Designing a minibinder against toxin HigB-2

Target, HigB-2 from Aquisphaera: MSHPPGFRPERLLTFIQVPPFPGQFHRLKLTDEDLRGIEITILDDPRQGVVVAGTHGLRKMRFARRGSNAGKSGAYRIFYLHLEEYGTVFLWAIILKGEAENLSAADREAIGRQVLRARQALERGVE

Starting binder: MSKEEEAKKQFEEFLKSEGYPDAKVEVEVEDGNFKLKAIMPDGSVRYLALVNMKTLKVPAVIRGRYFKEE

The target site comprises a loop (G6 to E10), a strand (R11 to Q17) and a helical face (D32 to L43). The binder's fourth strand pairs with the target strand. All structures, and the direction of every binding change, are computed predictions unconfirmed by measurement.

Each design modifies the baseline, the best sequence so far. Residues belong to the binder unless marked as the target's.

1. Q: In helix 1, Q10 grazes target F7 and S17 has no steady contact. Does Q10->V + S17->A compromise predicted binding? A: Yes, it does. No reliable pose emerges, and such sparse original contacts do not explain the loss.

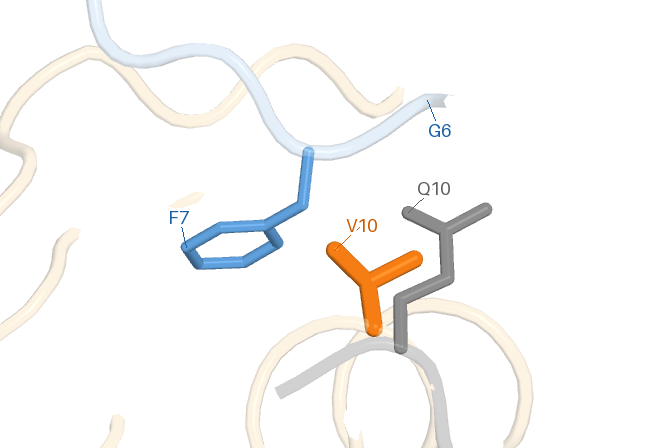
Q10->V on the baseline pose near target G6 and F7, with the old side chain gray, the new orange and target residues blue. Dashes in these pictures mark polar contacts in a single prediction; the text goes by what most predictions agree on, which may be fewer bonds.

2. Q: F11 and F14, in helix 1, both rest against target F7. Is F11->R + F14->P a predicted gain, loss, or wash? A: A loss. The binder cannot be placed confidently, perhaps because two aromatic contacts disappear and proline disrupts helices.

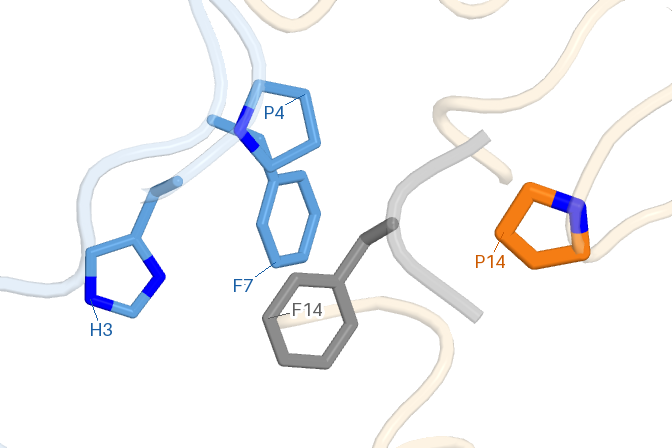
F14->P on the baseline pose, near target H3, P4 and F7.

3. Q: F11 meets target F7, while E30 in strand 1 has no steady partner. Does F11->L + E30->L at least match the baseline's predicted binding? A: No, it falls short. The pose is uncertain. Leucine may replace the aromatic ring poorly, but either substitution could be responsible.

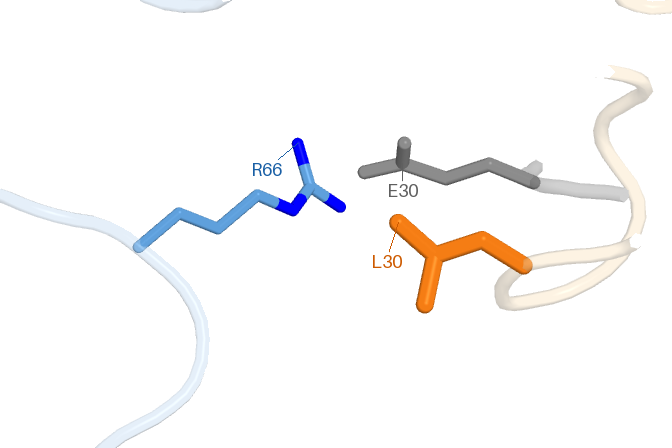
E30->L on the baseline pose, near target R66.

4. Q: E30 and loop residue K57 lack steady contacts; R65 in strand 4 touches target T14 and I16 and pairs with the backbone of target F15 and Q17. Does E30->R + K57->R + R65->E bring stronger predicted binding? A: Yes, and this becomes the baseline. R57 forms a salt bridge with target E10, and R30 meets target R66 despite their like charges. E65 keeps only target T14 and F15. Elsewhere, R46 bridges to target D32 and E39, Q10 reaches target G6, and R63 loses a hydrogen bond to target T14. The new charge pairs plausibly outweigh the losses.

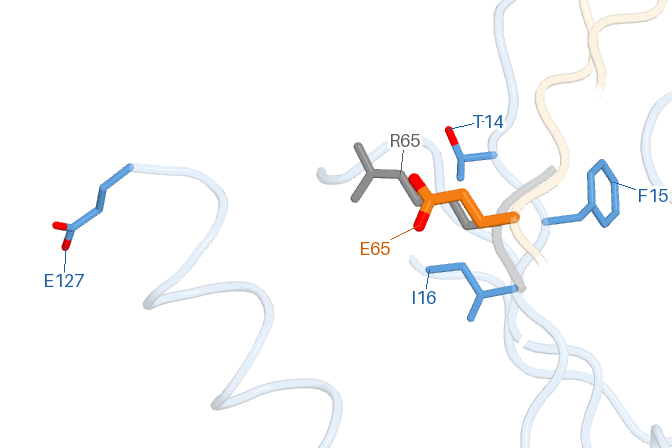
R65->E beside target T14, F15 and I16.

5. Q: In strand 3, R46 pairs with target D32 and E39, and V51 brushes target F7. Would R46->V + V51->L be a step backward? A: Yes, predicted binding worsens greatly. No dependable pose remains, possibly because valine cannot form those salt bridges.

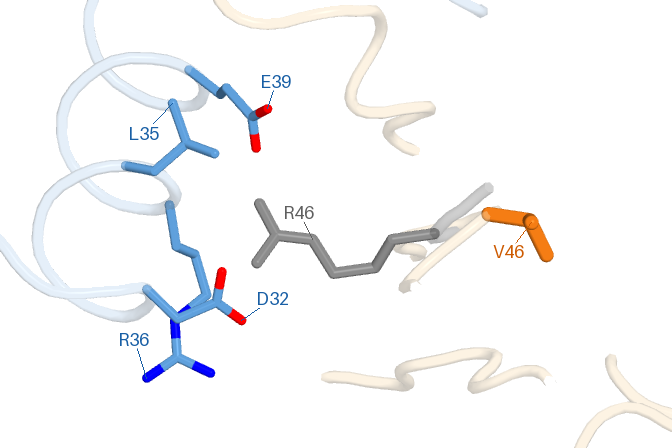
R46->V on the baseline pose, near target D32 and E39.

6. Q: L48 in strand 3 leans on target R36 and I40; R63 in strand 4 touches target T14 and bonds to the backbone on either side. Does L48->V + R63->N compromise predicted binding? A: Yes, severely. Placement becomes uncertain. Shorter side chains may lose packing, and asparagine generally suits strands poorly.

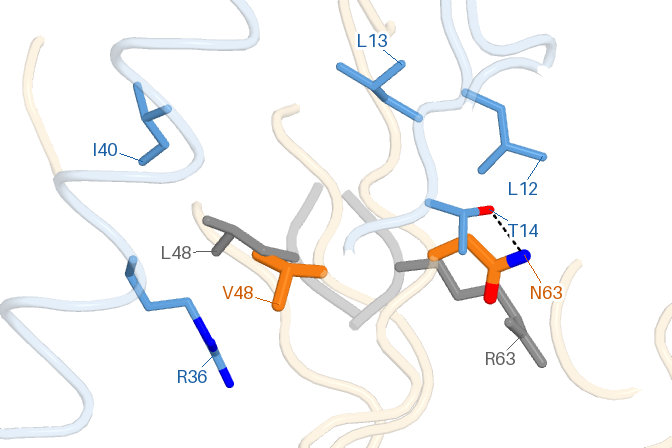
R63->N and L48->V with target T14, R36 and I40.

7. Q: R57 pairs with target E10, E65 contacts target T14 and F15, and loop residue F67 skims target Q17. Is R57->H + E65->L + F67->M a predicted gain, loss, or wash? A: A large loss. There is no trustworthy pose. Histidine, shorter and mostly neutral, probably forfeits the salt bridge, though its effect is not isolated.

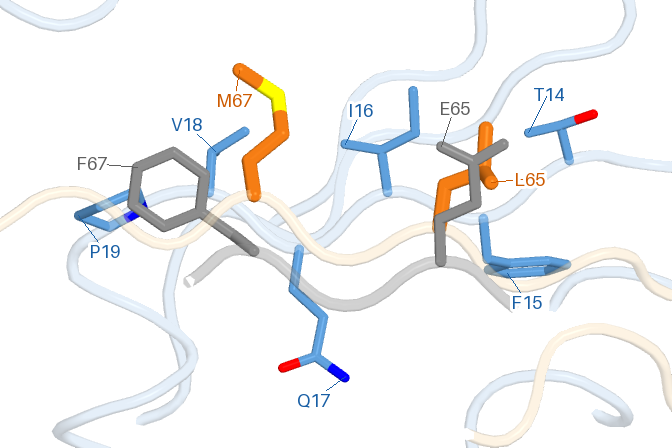
E65->L and F67->M along target T14 to P19.

8. Q: Q10 touches target G6 and F7, and R63 lines the target strand. Loop residue V58 nestles against target F7 and P9 and bonds to target E10's backbone. Does Q10->S + V58->H + R63->T clear the bar set by the baseline? A: No, predicted binding falls far short. The pose is unresolved; among other possibilities, polar histidine may fit badly in valine's hydrophobic niche.

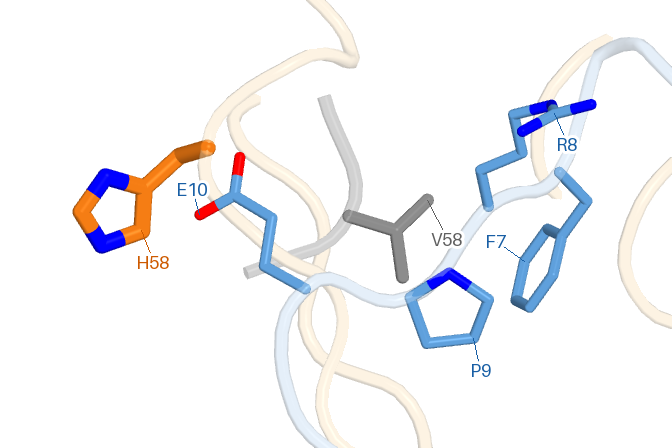
V58->H on the baseline pose, beside target F7 to E10.

9. Q: S17 grazes target M1 and H3. V61 in strand 4 sits against target F7, P9 and L12, with backbone bonds to target R11 and L13. Does S17->N + V61->E strengthen predicted binding? A: No, it weakens sharply. No convincing pose appears, likely because burying a charge among hydrophobic residues is costly.

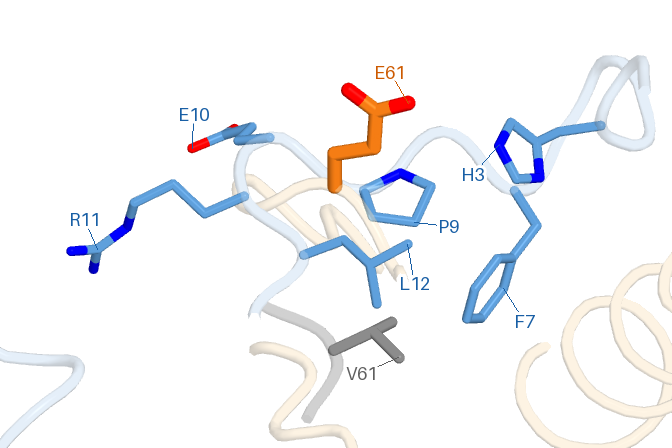
V61->E on the baseline pose, near target F7, P9 and L12.

10. Q: V51 brushes target F7, and E65 contacts target T14 and F15. Would V51->I + E65->L be a predicted step backward? A: No, more like standing still, so the baseline stays. I51 settles against target F7, L65 adds target I16 and a backbone bond to target Q17, and R30 pairs with target E33, but L48 leaves target I40. Extra contacts need not help. Leucine's tolerance here suggests that design 7 suffers from its other substitutions.

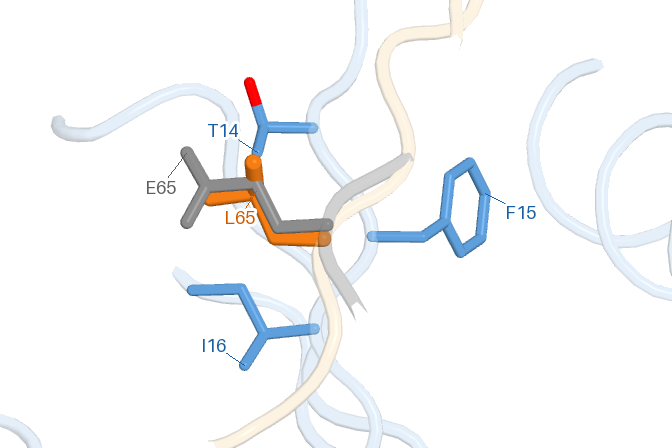
E65->L beside target T14, F15 and I16.

11. Q: F14 rests on target F7, while G64 in strand 4 scarcely reaches target F15. Does F14->Y + G64->R at least match the baseline's predicted binding? A: Yes, it surpasses it and is carried forward. Y14 retains target F7; R64 lies against target L35 and bridges to target D32 and E39. R30 gains target E33, while R46 loses target D32 and Q10 loses target G6. Arginine's reach into the acidic patch is the likeliest benefit, though tyrosine may contribute.

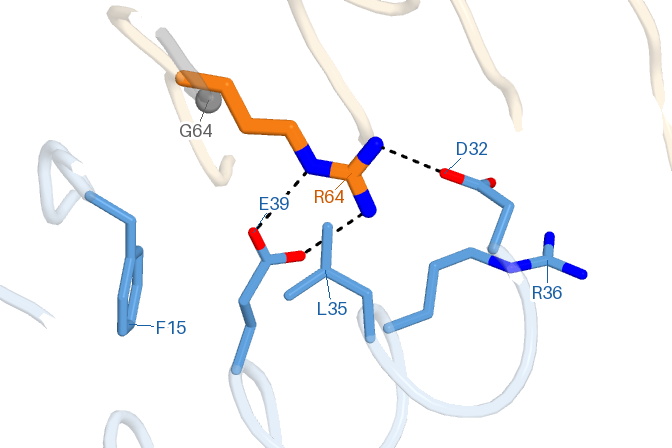
G64->R with target F15, D32, L35 and E39.

12. Q: Y14 touches target F7, and V58 covers target F7 and P9. Does Y14->H + V58->A compromise predicted binding? A: Yes, heavily. The binder has no assured placement. Both substitutions shrink the hydrophobic surface around target F7, a plausible cause.

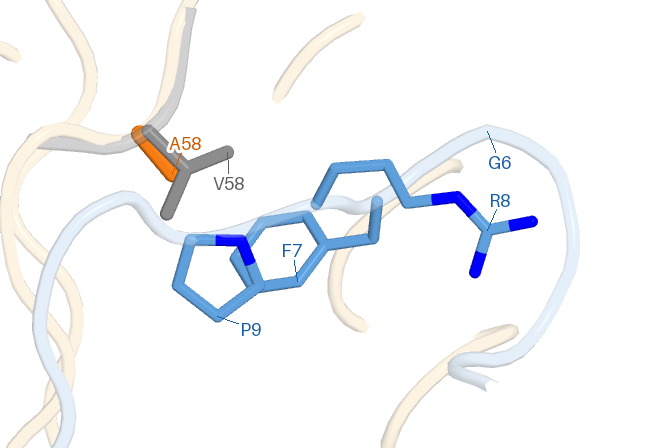
V58->A beside target G6 to P9.

13. Q: K35 in strand 2 now has no steady contact, and Y66 in strand 4 only skims target Q17. Is K35->E + Y66->V a predicted gain, loss, or wash? A: A large gain, giving a new baseline. E35 takes over from E28 in a salt bridge with target R36, V66 sits against target Q17, and R30 shifts its packing from target R66 to target R36. Charge complementarity and valine's preference for strands may both help.

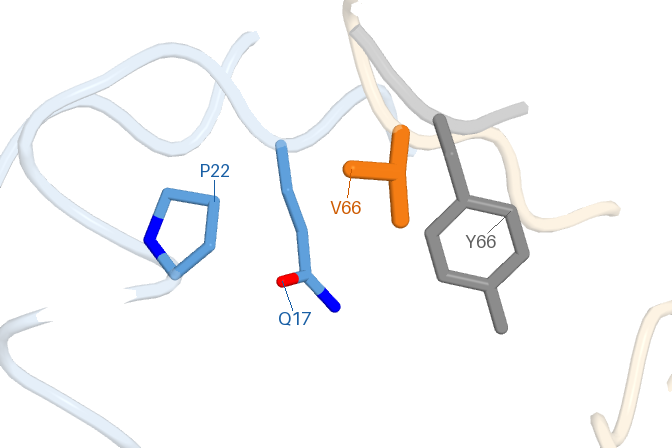
Y66->V near target Q17 and P22.

14. Q: E35 pairs with target R36, which L48 now only grazes. Does E35->V + L48->M clear the bar set by the baseline? A: No, predicted binding falls short. Both new residues touch target R36 and E28 resumes its bridge there, while R30 loses target E33 and moves onto target I40 and R66. Hydrophobic contact seems a poor trade for the lost charge pairs.

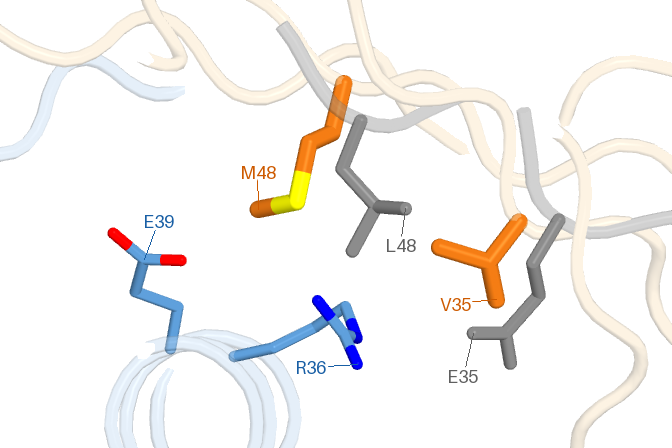
L48->M and E35->V near target R36 and E39.

15. Q: Q10 touches target F7; R30 bridges to target E33 and leans on target R36. Does Q10->R + R30->W bring stronger predicted binding? A: No, it weakens. R10 keeps target F7 and hydrogen-bonds to target G6's backbone, while W30 rests on target R66. The loss may reflect the missing salt bridge, or the vanished backbone bonds from E65 and F67 to target Q17.

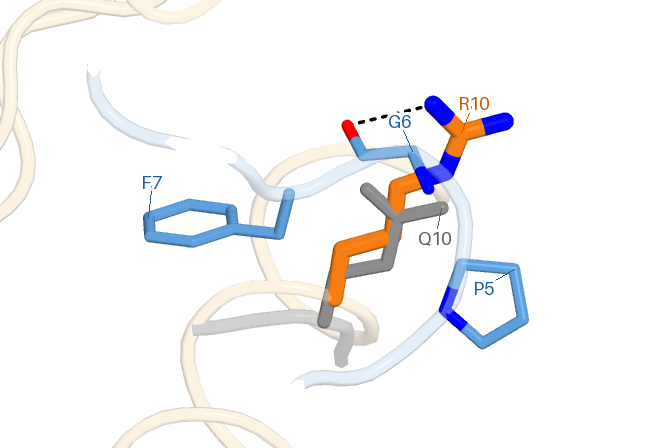
Q10->R beside target P5, G6 and F7.

16. Q: E35 pairs with target R36, and R57 with target E10. Would E35->M + R57->N be a step backward? A: Yes, predicted binding worsens. M35 lies against target R36, and N57 hardly reaches target E10. R30 and K37 also lose bridges to target E33 and D32. E28's renewed bridge to target R36 apparently cannot compensate.

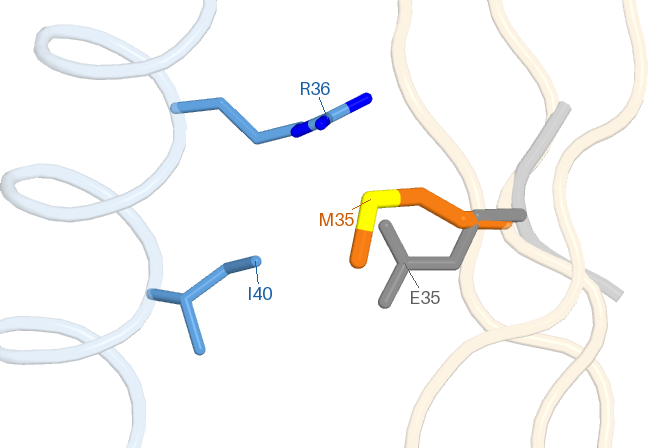
E35->M near target R36 and I40.

Design 13 is the best overall, with a confident modelled interface and far better predicted binding than the start. It carries F14->Y + E30->R + K35->E + K57->R + G64->R + R65->E + Y66->V.

Final binder: MSKEEEAKKQFEEYLKSEGYPDAKVEVEVRDGNFELKAIMPDGSVRYLALVNMKTLRVPAVIRREVFKEE

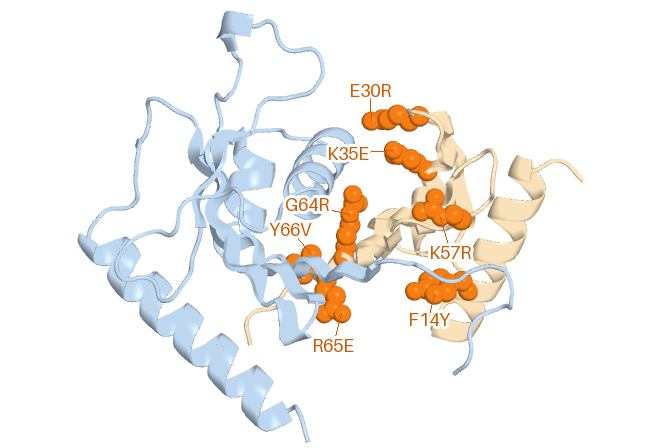
The final complex, with the target pale blue, the binder pale orange and substituted side chains as orange spheres.

Because substitutions come in groups, individual preferences are inferred. The predictions favor an intact backbone pairing, from binder V58 to F67, along target E10 to Q17. They also favor hydrophobic cover for target F7 and P9, supplied by aromatics at binder positions 11 and 14 and valines at 58 and 61. Position 65 accepts glutamate or leucine, and valine suits 66.

Around this core, the predictions favor complementary charges: R57 for target E10, R64 for target D32 and E39, R30 for target E33, and E35 for target R36. They disfavor swapping salt bridges for neutral side chains, putting proline in helix 1, and placing small, polar or charged residues in the hydrophobic core.